Researcher: The site on this bacterial RNA methyltransferase mixes small hydrophobic side chains, mostly on helices, with charged ones. How does a 63-residue minibinder cover the greasy surface while accommodating the charges?

The target sequence is MREVLERRHDDLVVVLENIHDAHNASAILRSCDAFGVGRVALVYTNQVFPEISGGVAAKVQKWLQIDRFASAEDCVSALHDEGIKVYATELTDDAHDYLGVDFGEPCAIVLGNEHAGCSAEMVALADGAVIVPMAGFVQSLNVSVAAAVILAEIARQRREFQPGWSERKAAQLQRWTERESSGADSPGVV

The starting binder is QQSPFIAFVQELFDNFDNLELLKEYENMTIEEWYERFGESGEDGKMLADAFKRLIKEIIEEEQ

Computed backbone of the complex, before any changes:
Amino acid sequence: MREVLERRHDDLVVVLENIHDAHNASAILRSCDAFGVGRVALVYTNQVFPEISGGVAAKVQKWLQIDRFASAEDCVSALHDEGIKVYATELTDDAHDYLGVDFGEPCAIVLGNEHAGCSAEMVALADGAVIVPMAGFVQSLNVSVAAAVILAEIARQRREFQPGWSERKAAQLQRWTERESSGADSPGVV
Amino acid sequence: QQSPFIAFVQELFDNFDNLELLKEYENMTIEEWYERFGESGEDGKMLADAFKRLIKEIIEEEQ
């Protein structure tokens, strides 16, 4: 378990804001696992986080730290307190092509509701906006596709980075060990 | 014109319930991955490894 956690980026956060569809949420979480994301934040203000499949849920609980926030303000404030820049995935006048953003520094990407996108509150609080540019008449990427594309670029930029061990990872391992000792419904660790 | 990488990711995600196609992707050579991504070298290898892991998880869950 320690070796898997050591490979995770704990200064890279994926924020799911009001993602409605369980398939989209599951696909985003699979991408987080595949690309070595260590942390996921849930910002659910007008709906409940969807029930994802047990297989995905077990792997996510084992390898990801999940934090829940009541609002965009609470989430962004917590990330900023850690020196993490927040990027909303939303088309704005000053949105950056994702290929031009430096993701080597501590960062979070926010994936918004399938219909509404990132909330106005999140966009206003974010440090910037990123897009995956599309060609064509009227095109938008599914949110889980956008997540995979952006996370792949982040992984490319960080391929020489060695995340290593941290106090956050030590706390995550300790919480898992305590669950195993209690005999409660524990995620499958190691 | 859409990049080959974005087009491939979109095709993959549109076909998460197509086990036959996903198993075809899992069996692709590294050179076939590079062609699908339009990317080679260490970046292409990293992408192939990450997407092979993603595909493997989906196949195991769907069976």

Modeller: Every structure and binding effect here is calculated, and none is measured. Initially, the binder's first helix lies against the target's Val145 and Val149, while its fourth runs past Arg159, Phe35 and Arg30. Each step is compared with the incumbent, the best design so far.

Researcher: What does Phe13→His do to the binder?

Modeller: It underperforms badly in silico. Phe13 rests against the target's Ala27, Ser144, Val145 and Ala148, and with histidine no reliable pose emerges. A smaller, more polar ring probably suits this largely nonpolar patch poorly.

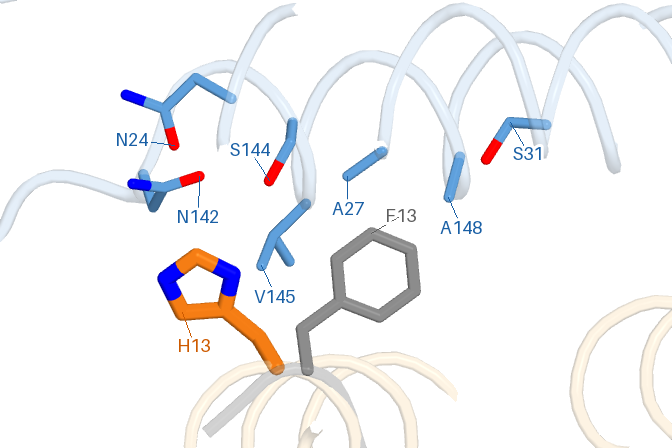
Phe13→His overlaid on the incumbent's pose near target Ala27, Ser144, Val145 and Ala148, with the old side chain gray, the new one orange and target residues blue. Here and below, any dashes link polar atoms that lie close in one sampled model; some don't hold up in repeat predictions, and the text doesn't count them.

Researcher: And Gln2→Pro, in the binder's opening loop?

Modeller: That is expected to hurt. Gln2 only grazes the target's Met134, Ala135 and Leu141, yet the variant cannot be placed with confidence. Such light contacts don't explain the loss, though proline may restrict the backbone.

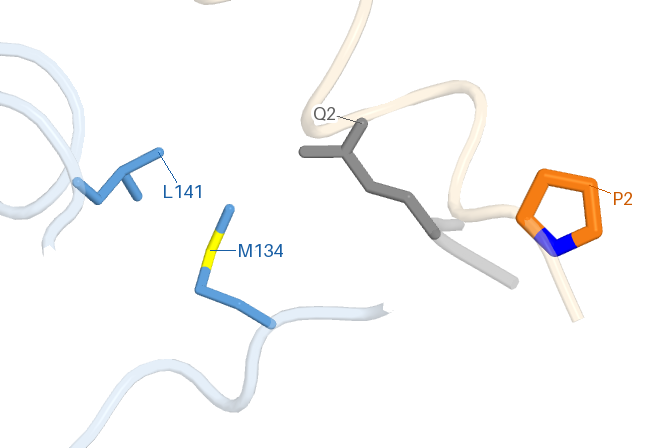
Gln2→Pro beside target Met134 and Leu141.

Researcher: What about Leu54→Ser with Ile58→Trp?

Modeller: The pair underperforms by a wide margin in silico. Both original residues, on the fourth helix, lean on the target's Arg30, and the variant's pose is uncertain. Serine may remove nonpolar cover or tryptophan may crowd the site; their effects can't be separated.

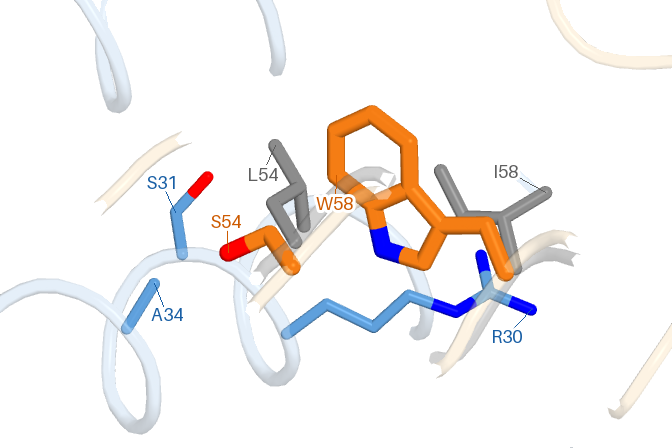
Leu54→Ser and Ile58→Trp overlaid on the incumbent's pose near target Arg30, Ser31 and Ala34.

Researcher: How do Asn27→Ala and Met46→Phe fare together?

Modeller: They outperform the incumbent in silico, and both carry forward. Binder position 27, on the second helix, has no consistent target contact either way. Met46 meets the target's Ala155 and Arg156, whereas Phe46 meets Ala155 and Arg159, and the binder's Leu54 now reaches Ala34. A flat ring plausibly fits well along arginine, but neither substitution is tested alone.

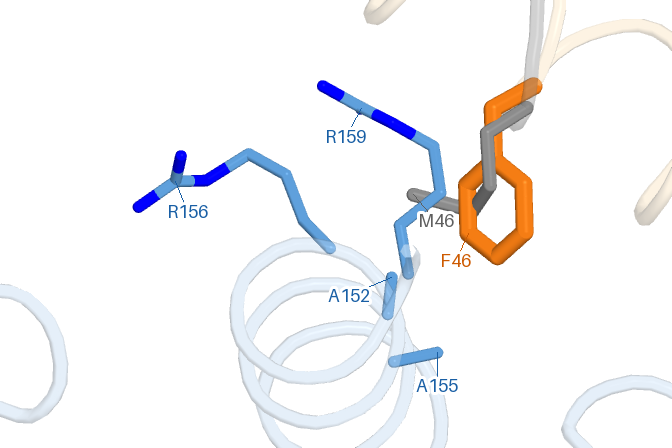
Met46→Phe among target Ala152, Ala155, Arg156 and Arg159.

Researcher: What happens with Glu61→His, near the end of the fourth helix?

Modeller: It is expected to hurt severely. Glu61 forms a salt bridge with the target's Arg30 and touches Gly55. Histidine gives no dependable pose, perhaps because it cannot supply the negative charge.

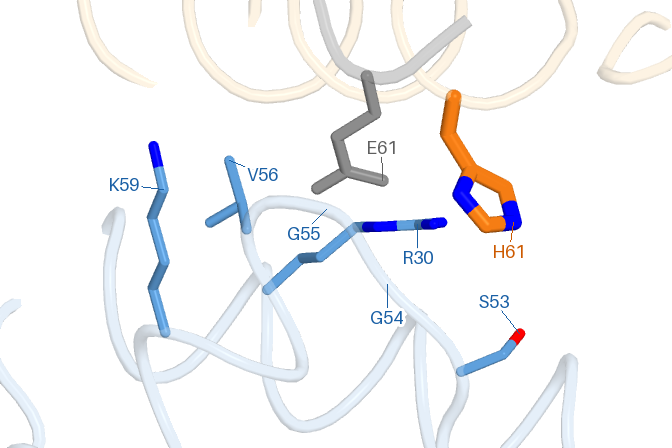
Glu61→His near target Arg30, Gly55 and Lys59.

Researcher: And Glu57→Asn, one turn back?

Modeller: This underperforms in silico. Glu57 pairs with the target's Lys59 but also sits near the like-charged Asp33. Asparagine hydrogen-bonds to both, while the binder's Phe51 loses contact with Ala148. The salt bridge seems worth more than relief from the repulsion.

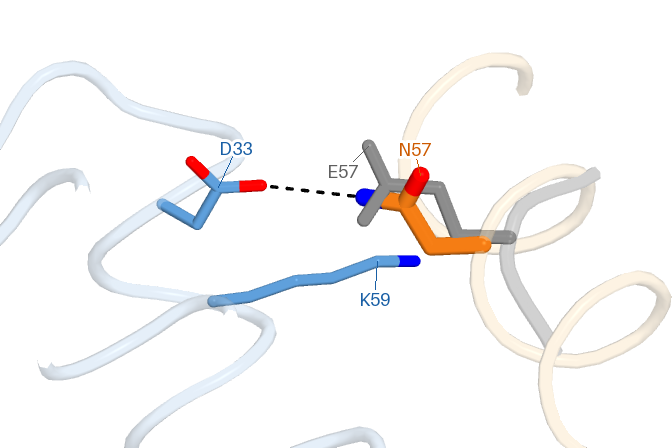
Glu57→Asn with target Asp33 and Lys59.

Researcher: What does Glu42→Asn do at the other end of that helix?

Modeller: A large penalty is expected. In the incumbent, Glu42 lies near the target's Glu160, and asparagine only brushes Arg159. Removing a like charge hardly explains the loss, but Glu42 bridges to Arg159 in the starting model, so that attraction may matter.

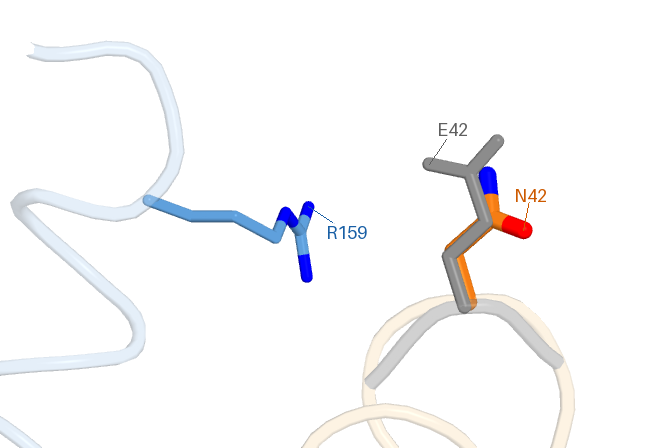
Glu42→Asn beside target Arg159.

Researcher: How about Leu47→Asn?

Modeller: In silico, it falls far below the incumbent. Leu47 sits against the target's Ala152, which asparagine scarcely reaches, although the binder's Val9 gains contact with Val145. A polar amide is probably a poor partner for alanine's methyl group.

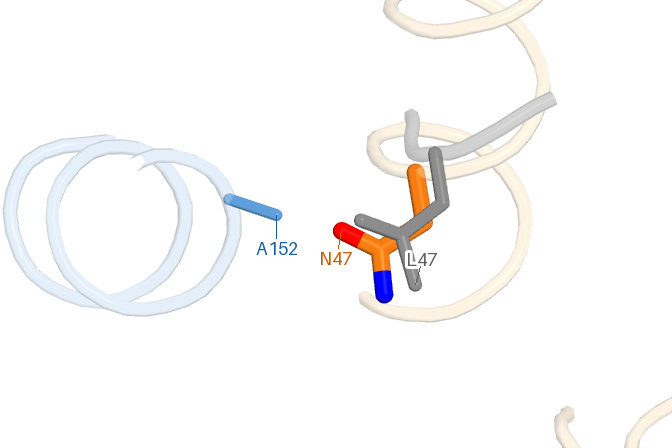
Leu47→Asn beside target Ala152.

Researcher: And Arg53→Tyr, midway along the fourth helix?

Modeller: That is expected to help, and it joins the incumbent. Arg53 hydrogen-bonds to the backbone of the target's Ala34. Tyrosine instead lies against Asp33 and Ala34 and hydrogen-bonds to Asp33. Combining ring packing with a polar bond apparently outweighs the contacts lost elsewhere, binder Ile6 with Val132 and Phe51 with Ala148.

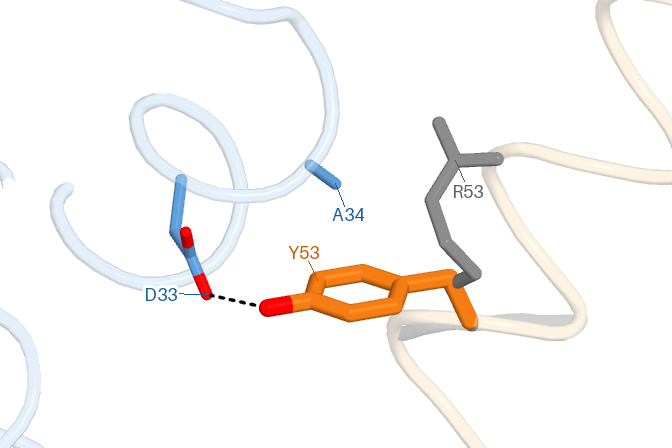
Arg53→Tyr with target Asp33 and Ala34.

Researcher: What comes of Glu42→Met with Ala50→Met?

Modeller: The combination underperforms in silico. Glu42's salt bridge to the target's Arg159 gives way to a glancing touch. Met50 contacts Phe35 as alanine does, and the binder's Phe46 picks up Arg156. The lost charge is a plausible cause, consistent with Glu42→Asn, though Met50 could contribute.

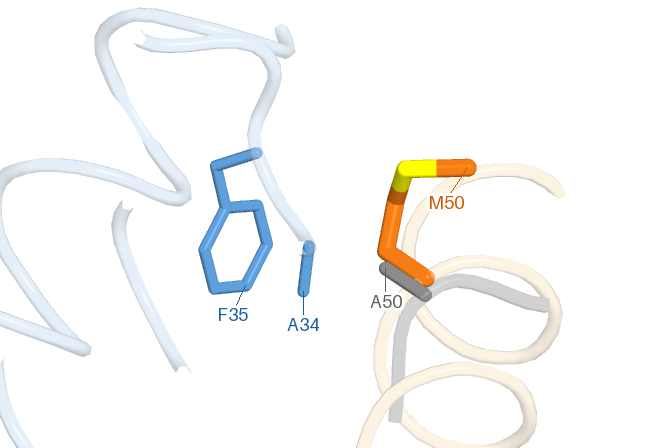
Ala50→Met near target Ala34 and Phe35.

Researcher: And Ala50→Gly with Leu54→Lys?

Modeller: Together they are expected to hurt greatly. Ala50 touches the target's Phe35, and Leu54 covers Arg30 and Ala34; the variant has no trustworthy pose. Glycine removes a methyl group and can loosen a helix, while lysine brings positive charge near arginine. Either could be responsible.

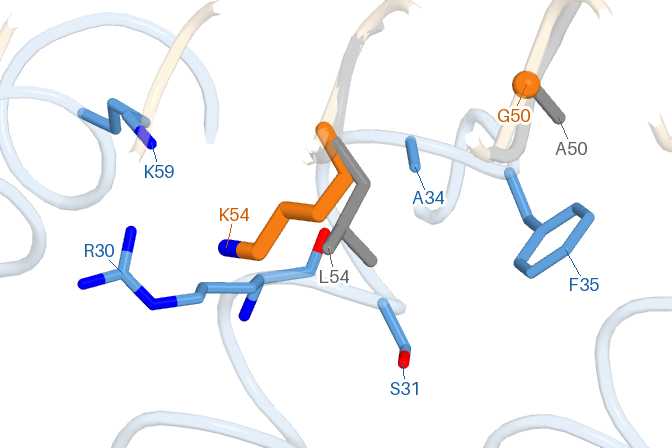
Ala50→Gly and Leu54→Lys overlaid on the incumbent's pose near target Arg30, Ala34 and Phe35.

Researcher: Back on the first helix, what about Phe13→Leu?

Modeller: It underperforms heavily in silico. Phenylalanine's fit against the target's Ala27, Ser144, Val145 and Ala148 gives way to an uncertain pose. Taken with histidine, this suggests that neither a ring nor hydrophobicity suffices, and the patch favors a large side chain with both.

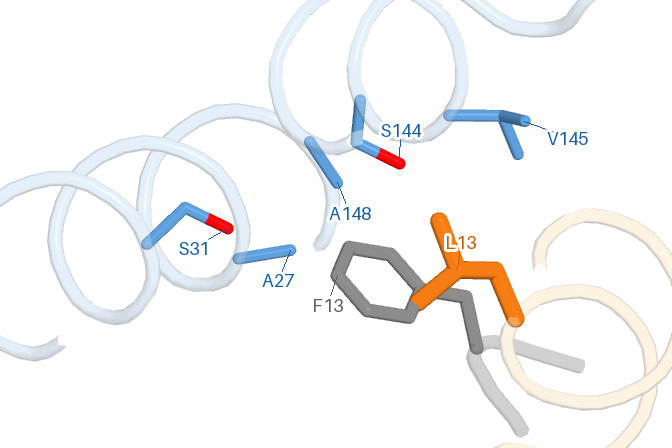
Phe13→Leu among target Ala27, Ser144, Val145 and Ala148.

Researcher: How do Gln10→Trp and Glu57→Tyr do?

Modeller: They are expected to hurt substantially. Gln10 rests on the target's Leu141 and Val145, Glu57 pairs with Lys59, and the variant finds no convincing placement. Losing that charge fits the Glu57→Asn result, but tryptophan's bulk may also interfere.

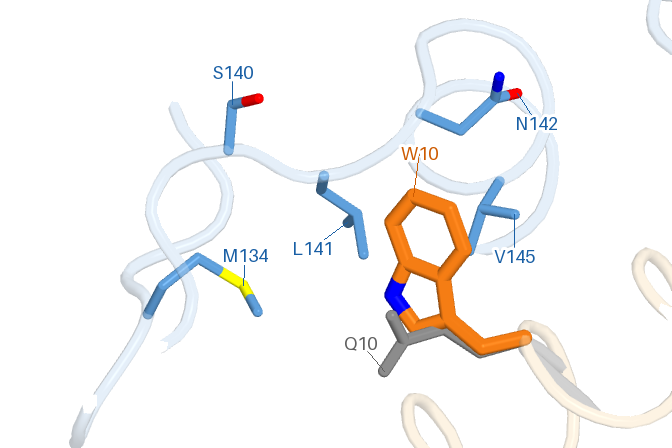
Gln10→Trp overlaid on the incumbent's pose near target Met134, Leu141 and Val145.

Researcher: What about Glu61→Leu?

Modeller: The incumbent far outperforms it in silico. Glu61 here bridges to the target's Arg30 and Lys59 and touches Gly55, while leucine leaves the pose unresolved. As with histidine, the missing carboxylate is the likely reason.

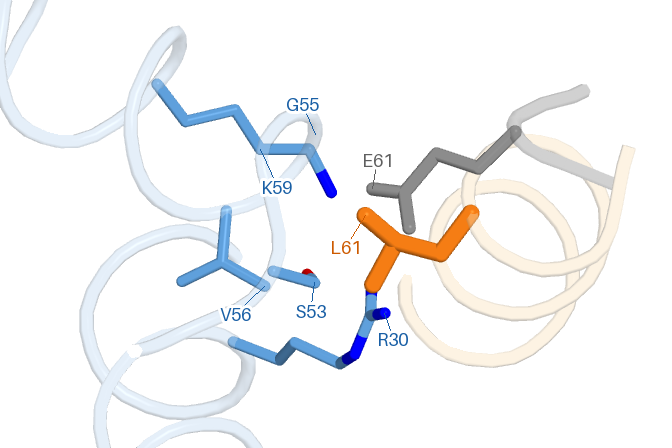
Glu61→Leu overlaid on the incumbent's pose near target Arg30, Gly55 and Lys59.

Researcher: And Tyr53→Lys with Glu61→Tyr?

Modeller: This pair underperforms markedly in silico. Lys53 forms a salt bridge with the target's Asp33 but gives up the ring's packing. Tyr61 trades the bridges to Arg30 and Lys59 for a hydrogen bond and packing with Ser53, still touching Gly55. The binder's Ile6 also regains Val132. The new contacts apparently fail to repay the old, though blame can't be divided.

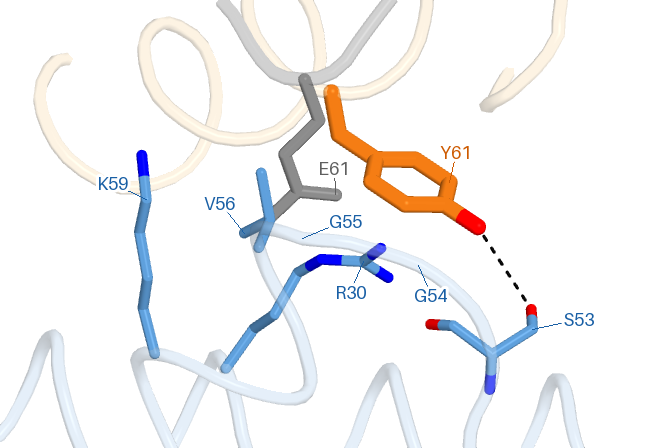
Glu61→Tyr near target Arg30, Ser53, Gly55 and Lys59.

Researcher: What does Leu54→Ile do?

Modeller: It is expected to help, and it is kept. Isoleucine meets the target's Arg30 and Ala34 just as leucine does, and the binder's Phe51 recovers its contact with Ala148. The different branching may seat the helix better, though the unchanged partners reveal little.

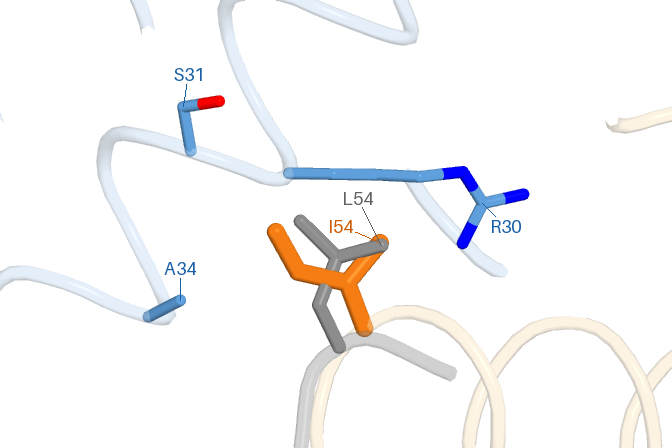
Leu54→Ile near target Arg30, Ser31 and Ala34.

Researcher: Which design comes out best overall?

Modeller: The one carrying Asn27→Ala, Met46→Phe, Arg53→Tyr and Leu54→Ile. It far outperforms the start in silico, with a confidently predicted interface.

Its sequence is QQSPFIAFVQELFDNFDNLELLKEYEAMTIEEWYERFGESGEDGKFLADAFKYIIKEIIEEEQ

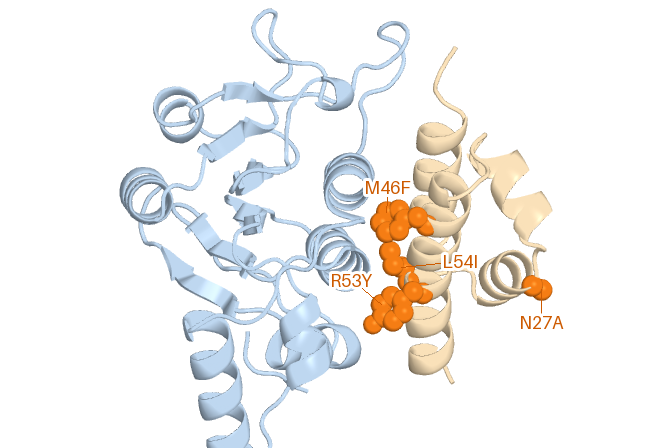
The final complex, with the target pale blue, the binder pale orange and side chains that differ from the start as orange spheres.

Researcher: So what does this target want from a binder?

Modeller: The predictions favor a hydrophobic middle flanked by acids. On the binder's first helix, Phe13 fills the patch by the target's Ala27 and Val145, while Phe5, Ile6 and Val9 cover Val149. On the fourth, they favor nonpolar Leu47, Tyr53 against the target's Asp33 and Ala34, and Ile54 against Arg30 and Ala34. Phe46, Ala50 and Phe51 surround the target's Phe35, though their individual worth is not isolated.

At the flanks, they favor glutamate at binder positions 42, 57 and 61, facing the target's Arg159, Lys59 and Arg30. They argue against neutralizing those acids, even in exchange for hydrogen bonds, and against shrinking Phe13, making position 47 polar or placing proline at position 2. Polar residues at 54 also look risky, although that evidence comes only from paired substitutions.